# Substitutions in a minibinder against an Amnibacterium MarR protein

The target is a MarR family protein from Amnibacterium.

Target sequence: MAGELTSGEASTWRLIQRLSDLATGVVEHQIRSAADLSAAEFDVLRCLVEAPERQLRQNELAALLGWDKSRLSHQLTRMQHRELIDRQKSGRVHAVAVTRMGRQKFELADNAHVAAVRSLLLEHLSDAEREALERTAAETAAPAAAQPAPAAQPSPARILRARIS

Starting binder: PPIDFRGMTPLERIVAELEQFAAEHGIDPRERYQEPPPTPFEAAVDKAYDALWDNDGNEAALTPEFRAVLAAYNGLR

Computed backbone of the complex, before any changes:
């Protein structure tokens, strides 16, 4: 349809935009309250905790986060000062590794994140509604094998999938 | 006060719950944390680490200036 959105389409779009803002702000607040972590710190720690041997090369970490080198380097400097991560040499390669304190703070933040998602988002859905949303999310992330790889641009859907995973 | 869900779609129910929670906790859903710009010292540390990683962690390959910056930074921890 080439033209204006219908009234129903426009209303739905506004609710999606409102949901994105609200979910992001609430989850960020809960993570900060529970663990004194920013959303950026939480995302870095999640990537590291989920990585093999709980460490990643800086280039790998930047790619997973979708951040440029300068932004990641600055974030890591601050987190190293907070003793959340270490930069260490492993053979010929420098790696970023999560510290024990970083793991403990991540666990506090992740528990708060899970609780917020469950109590504020998922608890109000029936099992059928939740399953329908899961199917829609899976279809949106359709395998690259059937289509060209998604453009390497930040998008709300890509950010949401990374946080849920 | 409990939210009246009658006639609401699932999306409307989630948004209503989040709006109530945000209001109760003084959360502005449009406010985003902005990373402050690096201080001159932080910028120097970032550059020294970038050089270090570009040289496979070989600290001897760094300029004396970069090595001094990393030594000062690590002495603060």
């Amino acid at each position: 349809m080439a033209g204006e959105l219908t009234s129903g389409e426009a209303s739905t779009w506004r609710l999606i935009q409102r949901l994105s803002d609200l979910a992001t702000g609430v989850v960020e607040h809960q993570i900060r309250s529970a663990a004194d972590l920013s959303a950026a710190e939480f995302d870095v720690l999640r990537c590291l905790v989920e990585a093999p041997e709980r460490q990643l090369r800086q280039n790998e970490l930047a790619a997973l986060l979708g951040w440029d080198k300068s932004r990641l380097s600055h974030q890591l400097t601050r987190m190293q000062h907070r003793e959340l991560i270490d930069r260490q040499k492993s053979g010929r390669v420098h790696a970023v590794a999560v510290t024990r304190m970083g793991r403990q703070k991540f666990e506090l933040a992740d528990n708060a994140h899970v609780a917020a998602v469950r109590s504020l988002l998922l608890e109000h859905l029936s099992d059928a509604e939740r399953e329908a949303l899961e199917r829609t999310a899976a279809e949106t992330a359709a395998p690259a094998a059937a289509q060209p790889a998604p453009a390497a641009q930040p998008s709300p859907a890509r950010i949401l999938r990374a946080r849920i995973s | 006060p409990p939210i009246d869900f009658r006639g609401m779609t699932p999306l409307e129910r989630i948004v209503a719950e989040l709006e109530q929670f945000a209001a109760e906790h003084g959360i502005d859903p449009r406010e985003r944390y902005q990373e402050p710009p690096p201080t001159p010292f932080e910028a120097a540390v970032d550059k020294a680490y970038d050089a270090l990683w570009d040289n496979d962690g070989n600290e001897a390959a760094l300029t004396p200036e970069f090595r001094a910056v990393l030594a000062a930074y690590n002495g603060l921890r």

All structures and binding outcomes here are computed predictions, untested by experiment.

## Variant 1

Problem. With the starting binder as the baseline, is E35N/D54N/R77K a predicted gain or loss for binding?

Solution. Seemingly neither, so the baseline stays. Removing acids from the binder's loop and second helix breaks salt bridges to target R78 and K69, and binder K77 misses the arginine's bridge to target D86. A new bridge from binder E59 to target K89 may partly compensate.

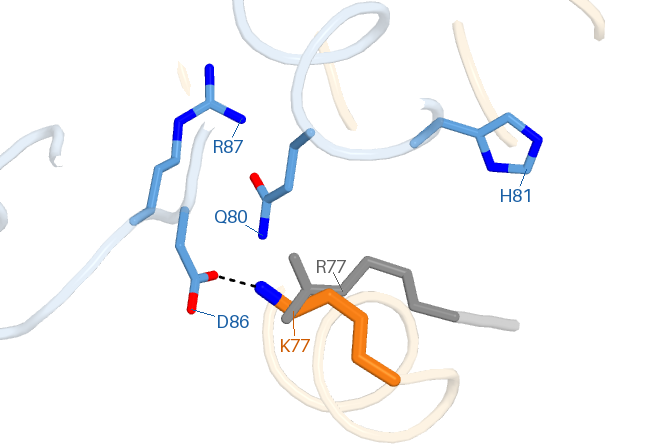
R77K beside target Q80, H81, D86 and R87, with the old side chain gray, the new one orange and target residues blue. Dashes in these pictures mark polar contacts in a single prediction; the description keeps to bonds found in a majority of the models.

## Variant 2

Problem. Which prediction fits D56E: stronger binder, weaker binder or no change?

Solution. Essentially no change. Either acid only grazes the target from this loop, which may explain why its length matters little.

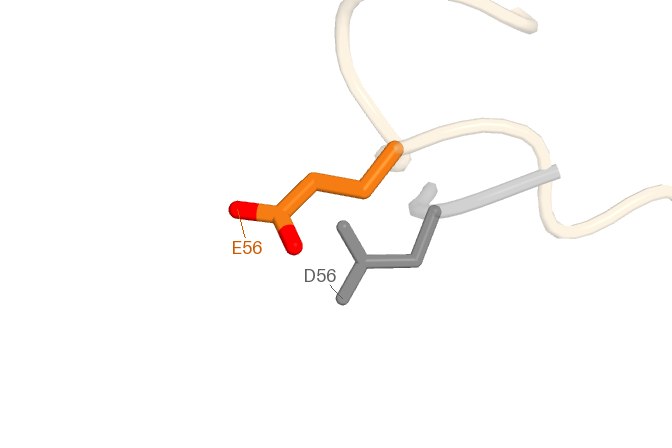
D56E, with the old binder laid onto the new pose and no target residue close enough to draw.

## Variant 3

Problem. Is L18K/A22L/Y49R/D50N predicted to be affinity-enhancing, affinity-reducing or neutral?

Solution. Strongly affinity-reducing, with no reliable binding arrangement found. In the baseline, L18 of the binder's first helix nestles among target L22, A23, V26, L120 and L121. Burying a charge there is a plausible cause, though the four substitutions cannot be separated.

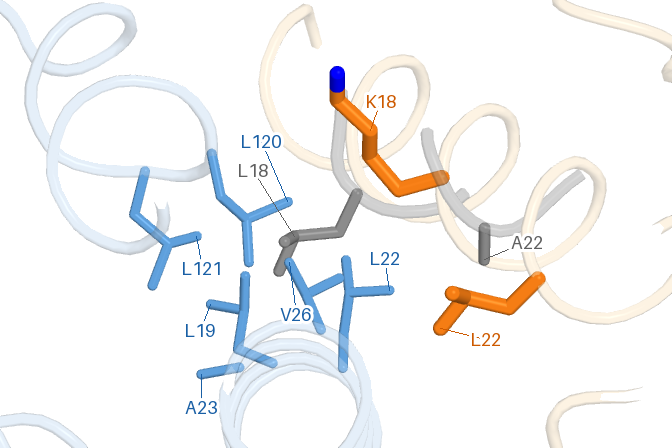
L18K and A22L near target L19, L22, A23, V26, L120 and L121.

## Variant 4

Problem. Does F21R make a better binder in the model?

Solution. No, a worse one. The first-helix phenylalanine covers target V26, Q30 and L120, whereas arginine leaves them for target H124. This largely nonpolar patch apparently suits a ring better than a flexible, charged chain.

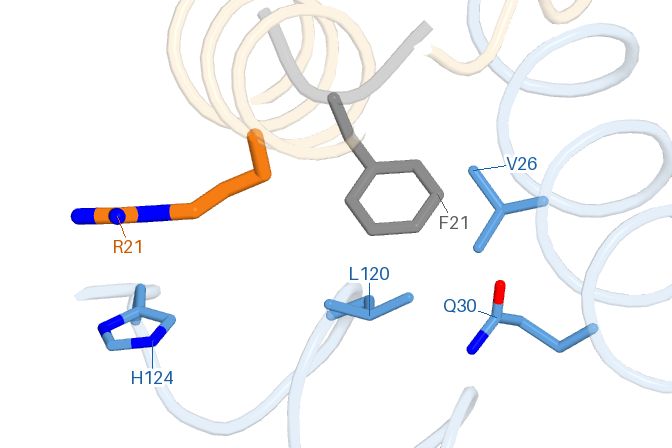
F21R with target V26, Q30, L120 and H124.

## Variant 5

Problem. On the predictions, is I27V/D50N/D56E worth synthesizing for tighter binding?

Solution. Probably not; modelled binding looks unchanged. The shorter loop valine loses target V26 but keeps G25 and H29. Binder N50 retains the hydrogen bond to target S73, which evidently needs no charge.

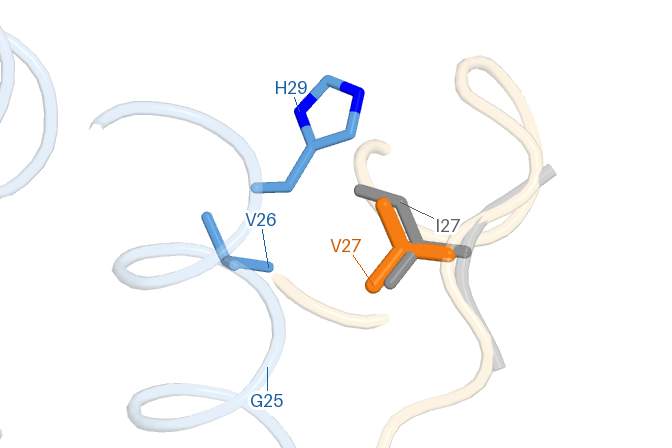
I27V with target G25, V26 and H29.

## Variant 6

Problem. Does E17S/Y33E/Y73F compromise predicted binding?

Solution. It doesn't; it strengthens it, and this variant becomes the baseline. In the first helix, S17 keeps a hydrogen bond to target H124 and adds one to the backbone of target L120. Replacing a loosely touching loop tyrosine, E33 pairs with target R32 and bonds to the backbone of target A39, despite the like charge of nearby target E28. In the third helix, F73 gives up hydrogen bonds but rests against target T77, Q80 and H81. No substitution can be credited alone.

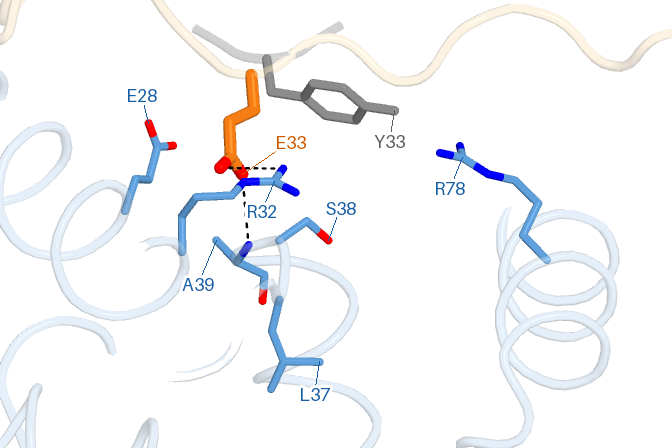
Y33E near target E28, R32, S38 and A39.

## Variant 7

Problem. Is F21Y/A22G/E31Q a gain or a loss for modelled binding?

Solution. Seemingly a wash. Binder Y21 preserves the ring's contacts with target V26 and L120, and its hydroxyl allows a hydrogen bond to target Q30. Binder positions 22 and 31 have little contact to lose.

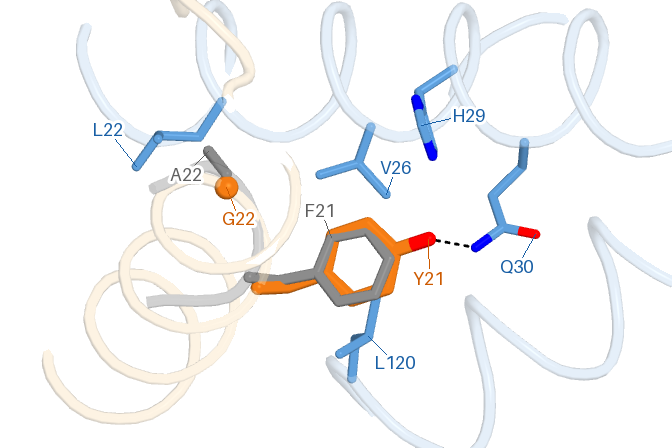
F21Y and A22G with target L22, V26, H29, Q30 and L120.

## Variant 8

Problem. Sort V15A/P29G/R32E/Y49W by predicted binding: stronger, weaker or unchanged.

Solution. Much weaker. The smaller A15 and G29 largely withdraw from target L15 and L19, and from D21 and L22, respectively. Binder E32 loses the arginine's hold on target D21 and T24, and W49 drops the tyrosine's hydrogen bond to target Q80. These losses probably add up.

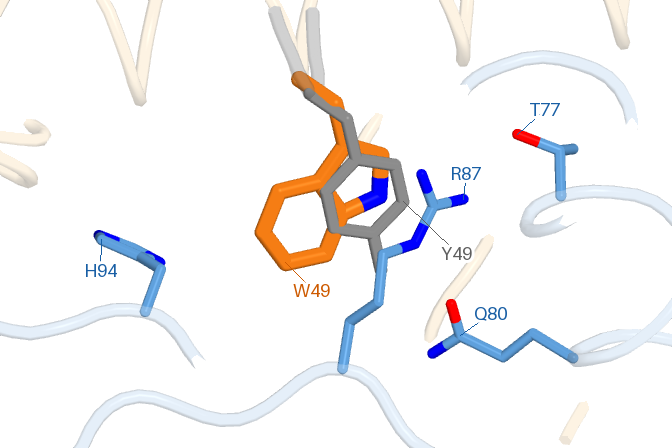
Y49W with target T77, Q80, R87 and H94.

## Variant 9

Problem. Classify the predicted effect of P10K/V15I/F21H/F73K as affinity-enhancing, affinity-reducing or neutral.

Solution. Affinity-reducing. Binder K10 gains a salt bridge to target E129, but binder R13 loses its own. Although I15 reaches target L22, H21 leaves target Q30, and K73 abandons most of the ring's packing. The new bridge looks more like an exchange than an addition.

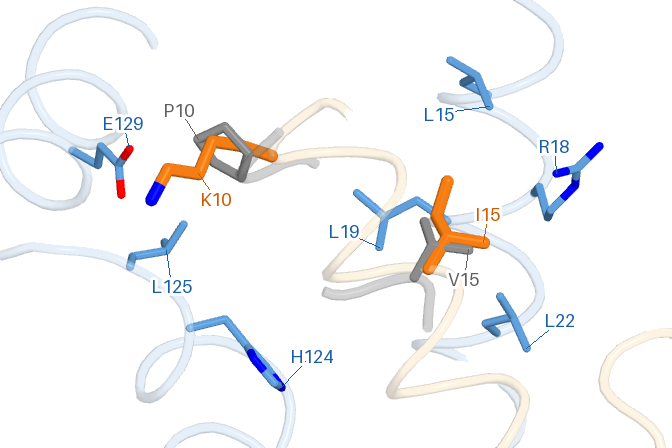
V15I and P10K near target L15, L19, L22 and E129.

## Variant 10

Problem. Is E12K/E19Q/A22Y expected to bind better?

Solution. No, far worse. On the first helix, K12 makes no lasting contact and neutral Q19 forfeits the salt bridge to target R18. Binder Y22 adds contacts with target L22, G25 and V26, but binder L11, V15 and I27 each lose packing. The bulky ring may disturb the helix's fit.

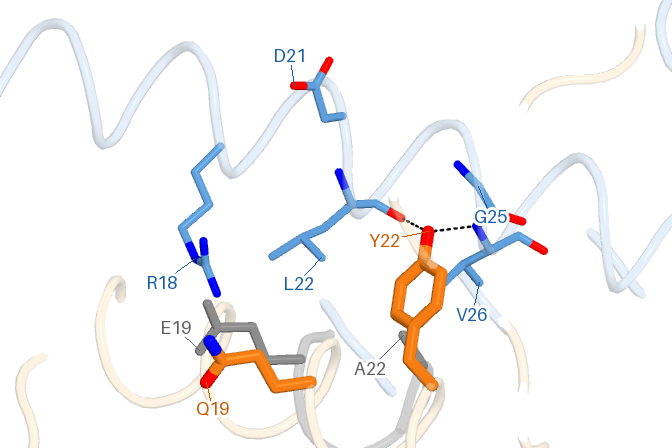
A22Y and E19Q with target R18, D21, L22, G25 and V26.

## Variant 11

Problem. Do the predictions make D46S worth synthesizing for tighter binding?

Solution. Yes, likely worth it, and it becomes the baseline. The second-helix aspartate hydrogen-bonds to target H74 and T77. Serine keeps the bond to T77 and swaps H74 for the backbone of target S73. A small, neutral hydroxyl probably fits this close approach at a lower cost in shedding water.

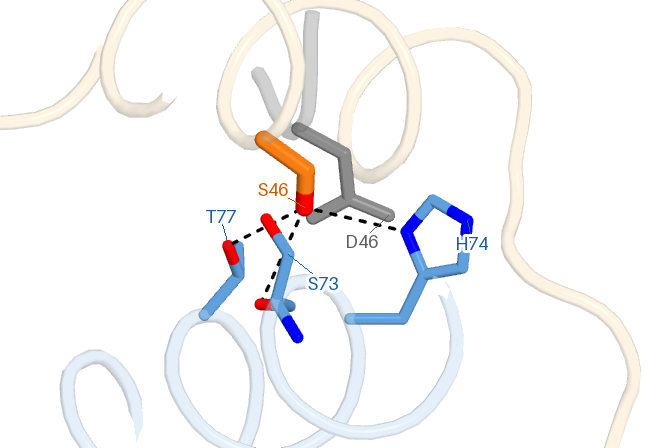
D46S with target S73, H74 and T77.

## Variant 12

Problem. Is modelled binding compromised by V15A/F21Y/P29R?

Solution. Yes, severely. Binder A15 loses target L15, and R29 brings a positive charge close to target R18. Y21 makes the same contacts as in variant 7, so suspicion falls on the other two substitutions.

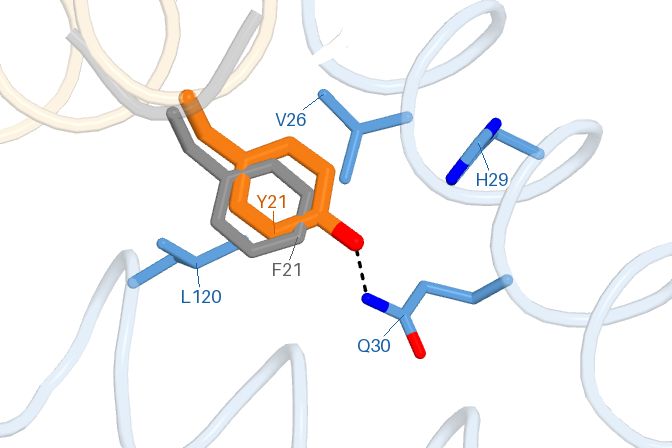
F21Y with target V26, H29, Q30 and L120.

## Variant 13

Problem. Would you call L11F/I27N/W53T a predicted gain or loss?

Solution. Seemingly a large loss. Binder F11 trades target L19 for I16 and L133. Polar N27 gives up most of the isoleucine's packing on target G25, V26 and H29, while T53 only brushes target H94, where tryptophan packs. Reduced nonpolar coverage is a plausible explanation.

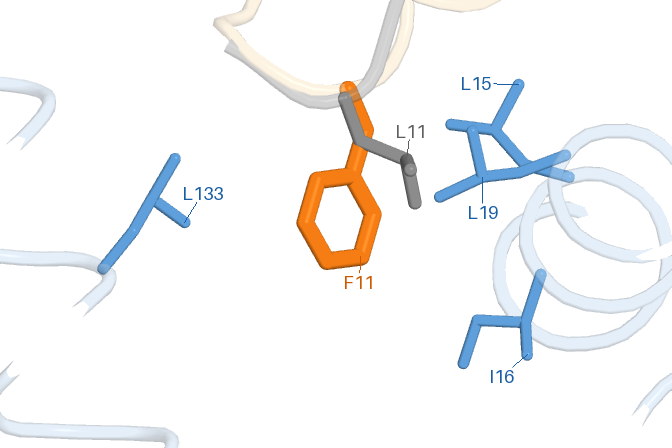
L11F with target L15, I16, L19 and L133.

## Variant 14

Problem. Which bin does the model give R13H/E19F/R32H/L52T: stronger, weaker or no change?

Solution. Weaker binder. H13 and F19 remove the first helix's salt bridges to target E129 and R18. Binder H32 still bonds to target D21, and T52 newly meets target H94, but these apparently cannot make up the difference.

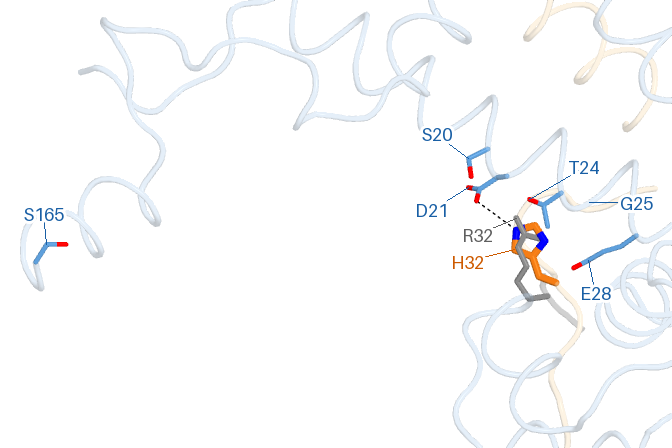
R32H near target S20, D21, T24 and E28.

## Variant 15

Problem. Is F5Y/E19D/E35D/L76A computed to enhance affinity, reduce it or be neutral?

Solution. Affinity-enhancing, making this the baseline. Binder Y5 still lies against target H124, D19 keeps the bridge to target R18, and A76 sheds only a marginal contact. In the loop, D35 forms a salt bridge to target R71 that the longer glutamate lacks. That may drive the gain, but it is not tested alone.

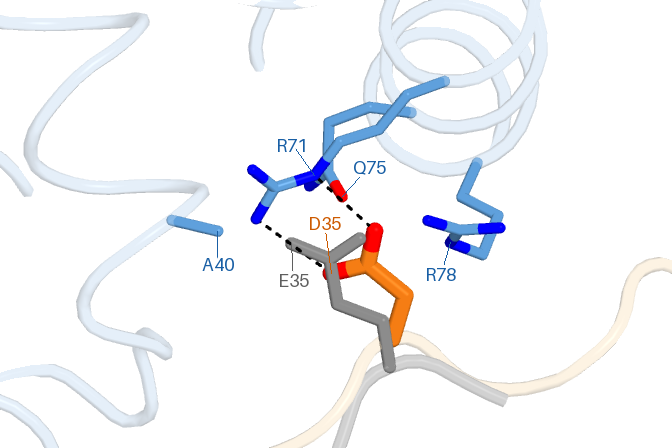
E35D with target A40, R71, Q75 and R78.

## Variant 16

Problem. Does D19L/E42T/V45H give a better predicted binder?

Solution. No, a far worse one. Binder L19 keeps packing but cannot pair with the charge of target R18. In the second helix, T42 and H45 still meet target T77, with H45 adding a hydrogen bond, yet binder P36 and Y49 lose their bonds to target R78 and Q80. Both the missing charge and crowding by histidine could contribute.

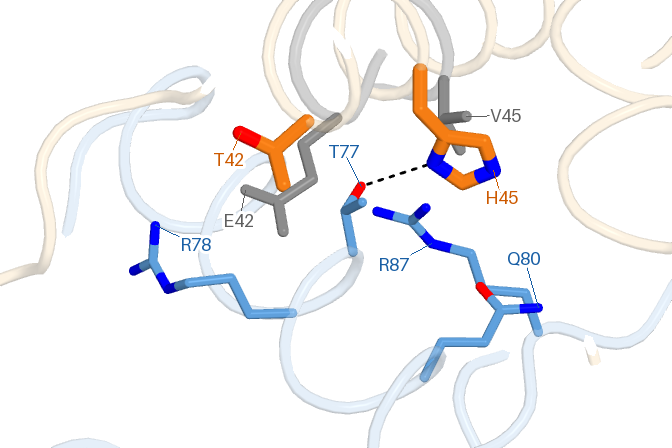
V45H and E42T with target T77, R78, Q80 and R87.

## Variant 17

Problem. Going by the model, is L11I worth making for tighter binding?

Solution. Probably not; predicted binding is about the same. Isoleucine keeps target L15 and releases L19, which binder I14 picks up. The first helix seems to redistribute its packing.

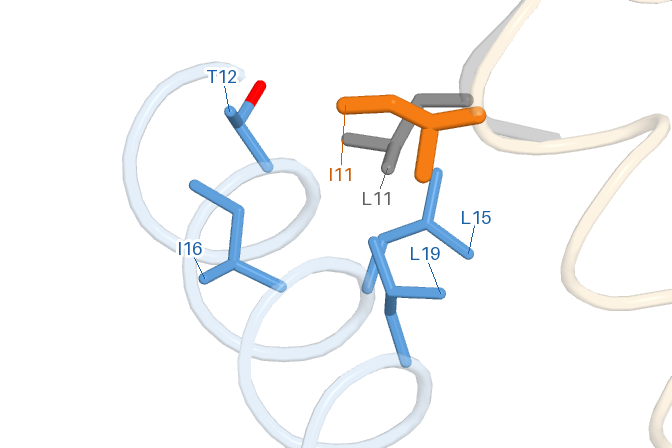
L11I with target T12, L15, I16 and L19.

## Variant 18

Problem. Does A22Q/I27V/D56N/F73Y compromise binding in the predictions?

Solution. Yes, badly. Binder Q22 gains packing on target L22, V27 loses target V26, and N56 remains peripheral. Y73 trades packing on target T77 and H81 for hydrogen bonds to their backbones. I27V is tolerated in variant 5, and these contacts do not explain so large a drop.

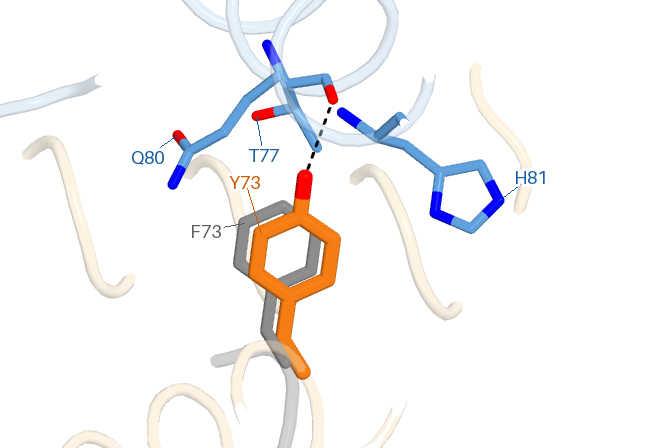
F73Y with target T77, Q80 and H81.

## What the target wants

The best design is variant 15, which carries F5Y/E17S/E19D/Y33E/E35D/D46S/Y73F/L76A. It has a confidently modelled interface and is predicted to bind far better than the starting binder.

Final binder: PPIDYRGMTPLERIVASLDQFAAEHGIDPREREQDPPPTPFEAAVSKAYDALWDNDGNEAALTPEFRAVLAAFNGAR

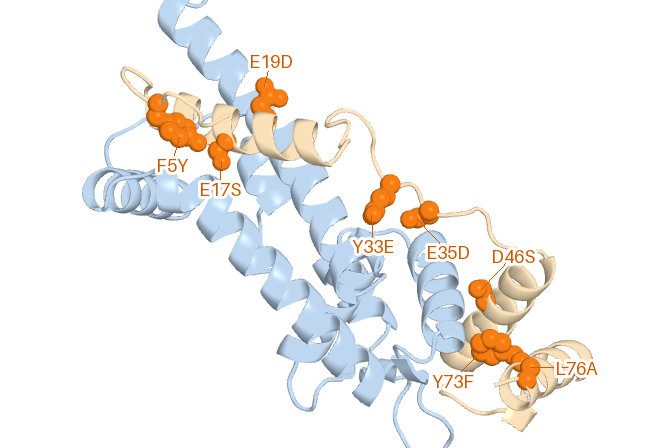
The final complex, with the target pale blue, the binder pale orange and side chains that differ from the start as orange spheres.

The predictions favor nonpolar side chains at binder positions 11, 14, 15, 18 and 27 and a ring at 21, covering target L15, L19, L22, V26, L120 and L121. Binder Y49, W53 and F73 supply further rings along target T77, Q80, H81, R87 and H94.

Around this packing, they favor matched charges: binder R13 and R32 opposite target E129 and D21, and acids at binder 19, 33 and 35 opposite target R18, R32 and R71. Serines at binder 17 and 46 suit places where the target backbone is within reach.

The predictions discourage arginine at binder 21. Less certainly, since these come in combinations, they argue against a charge at 18, shrinking 15 or 53, enlarging 22, replacing P29 and removing the acid at 19.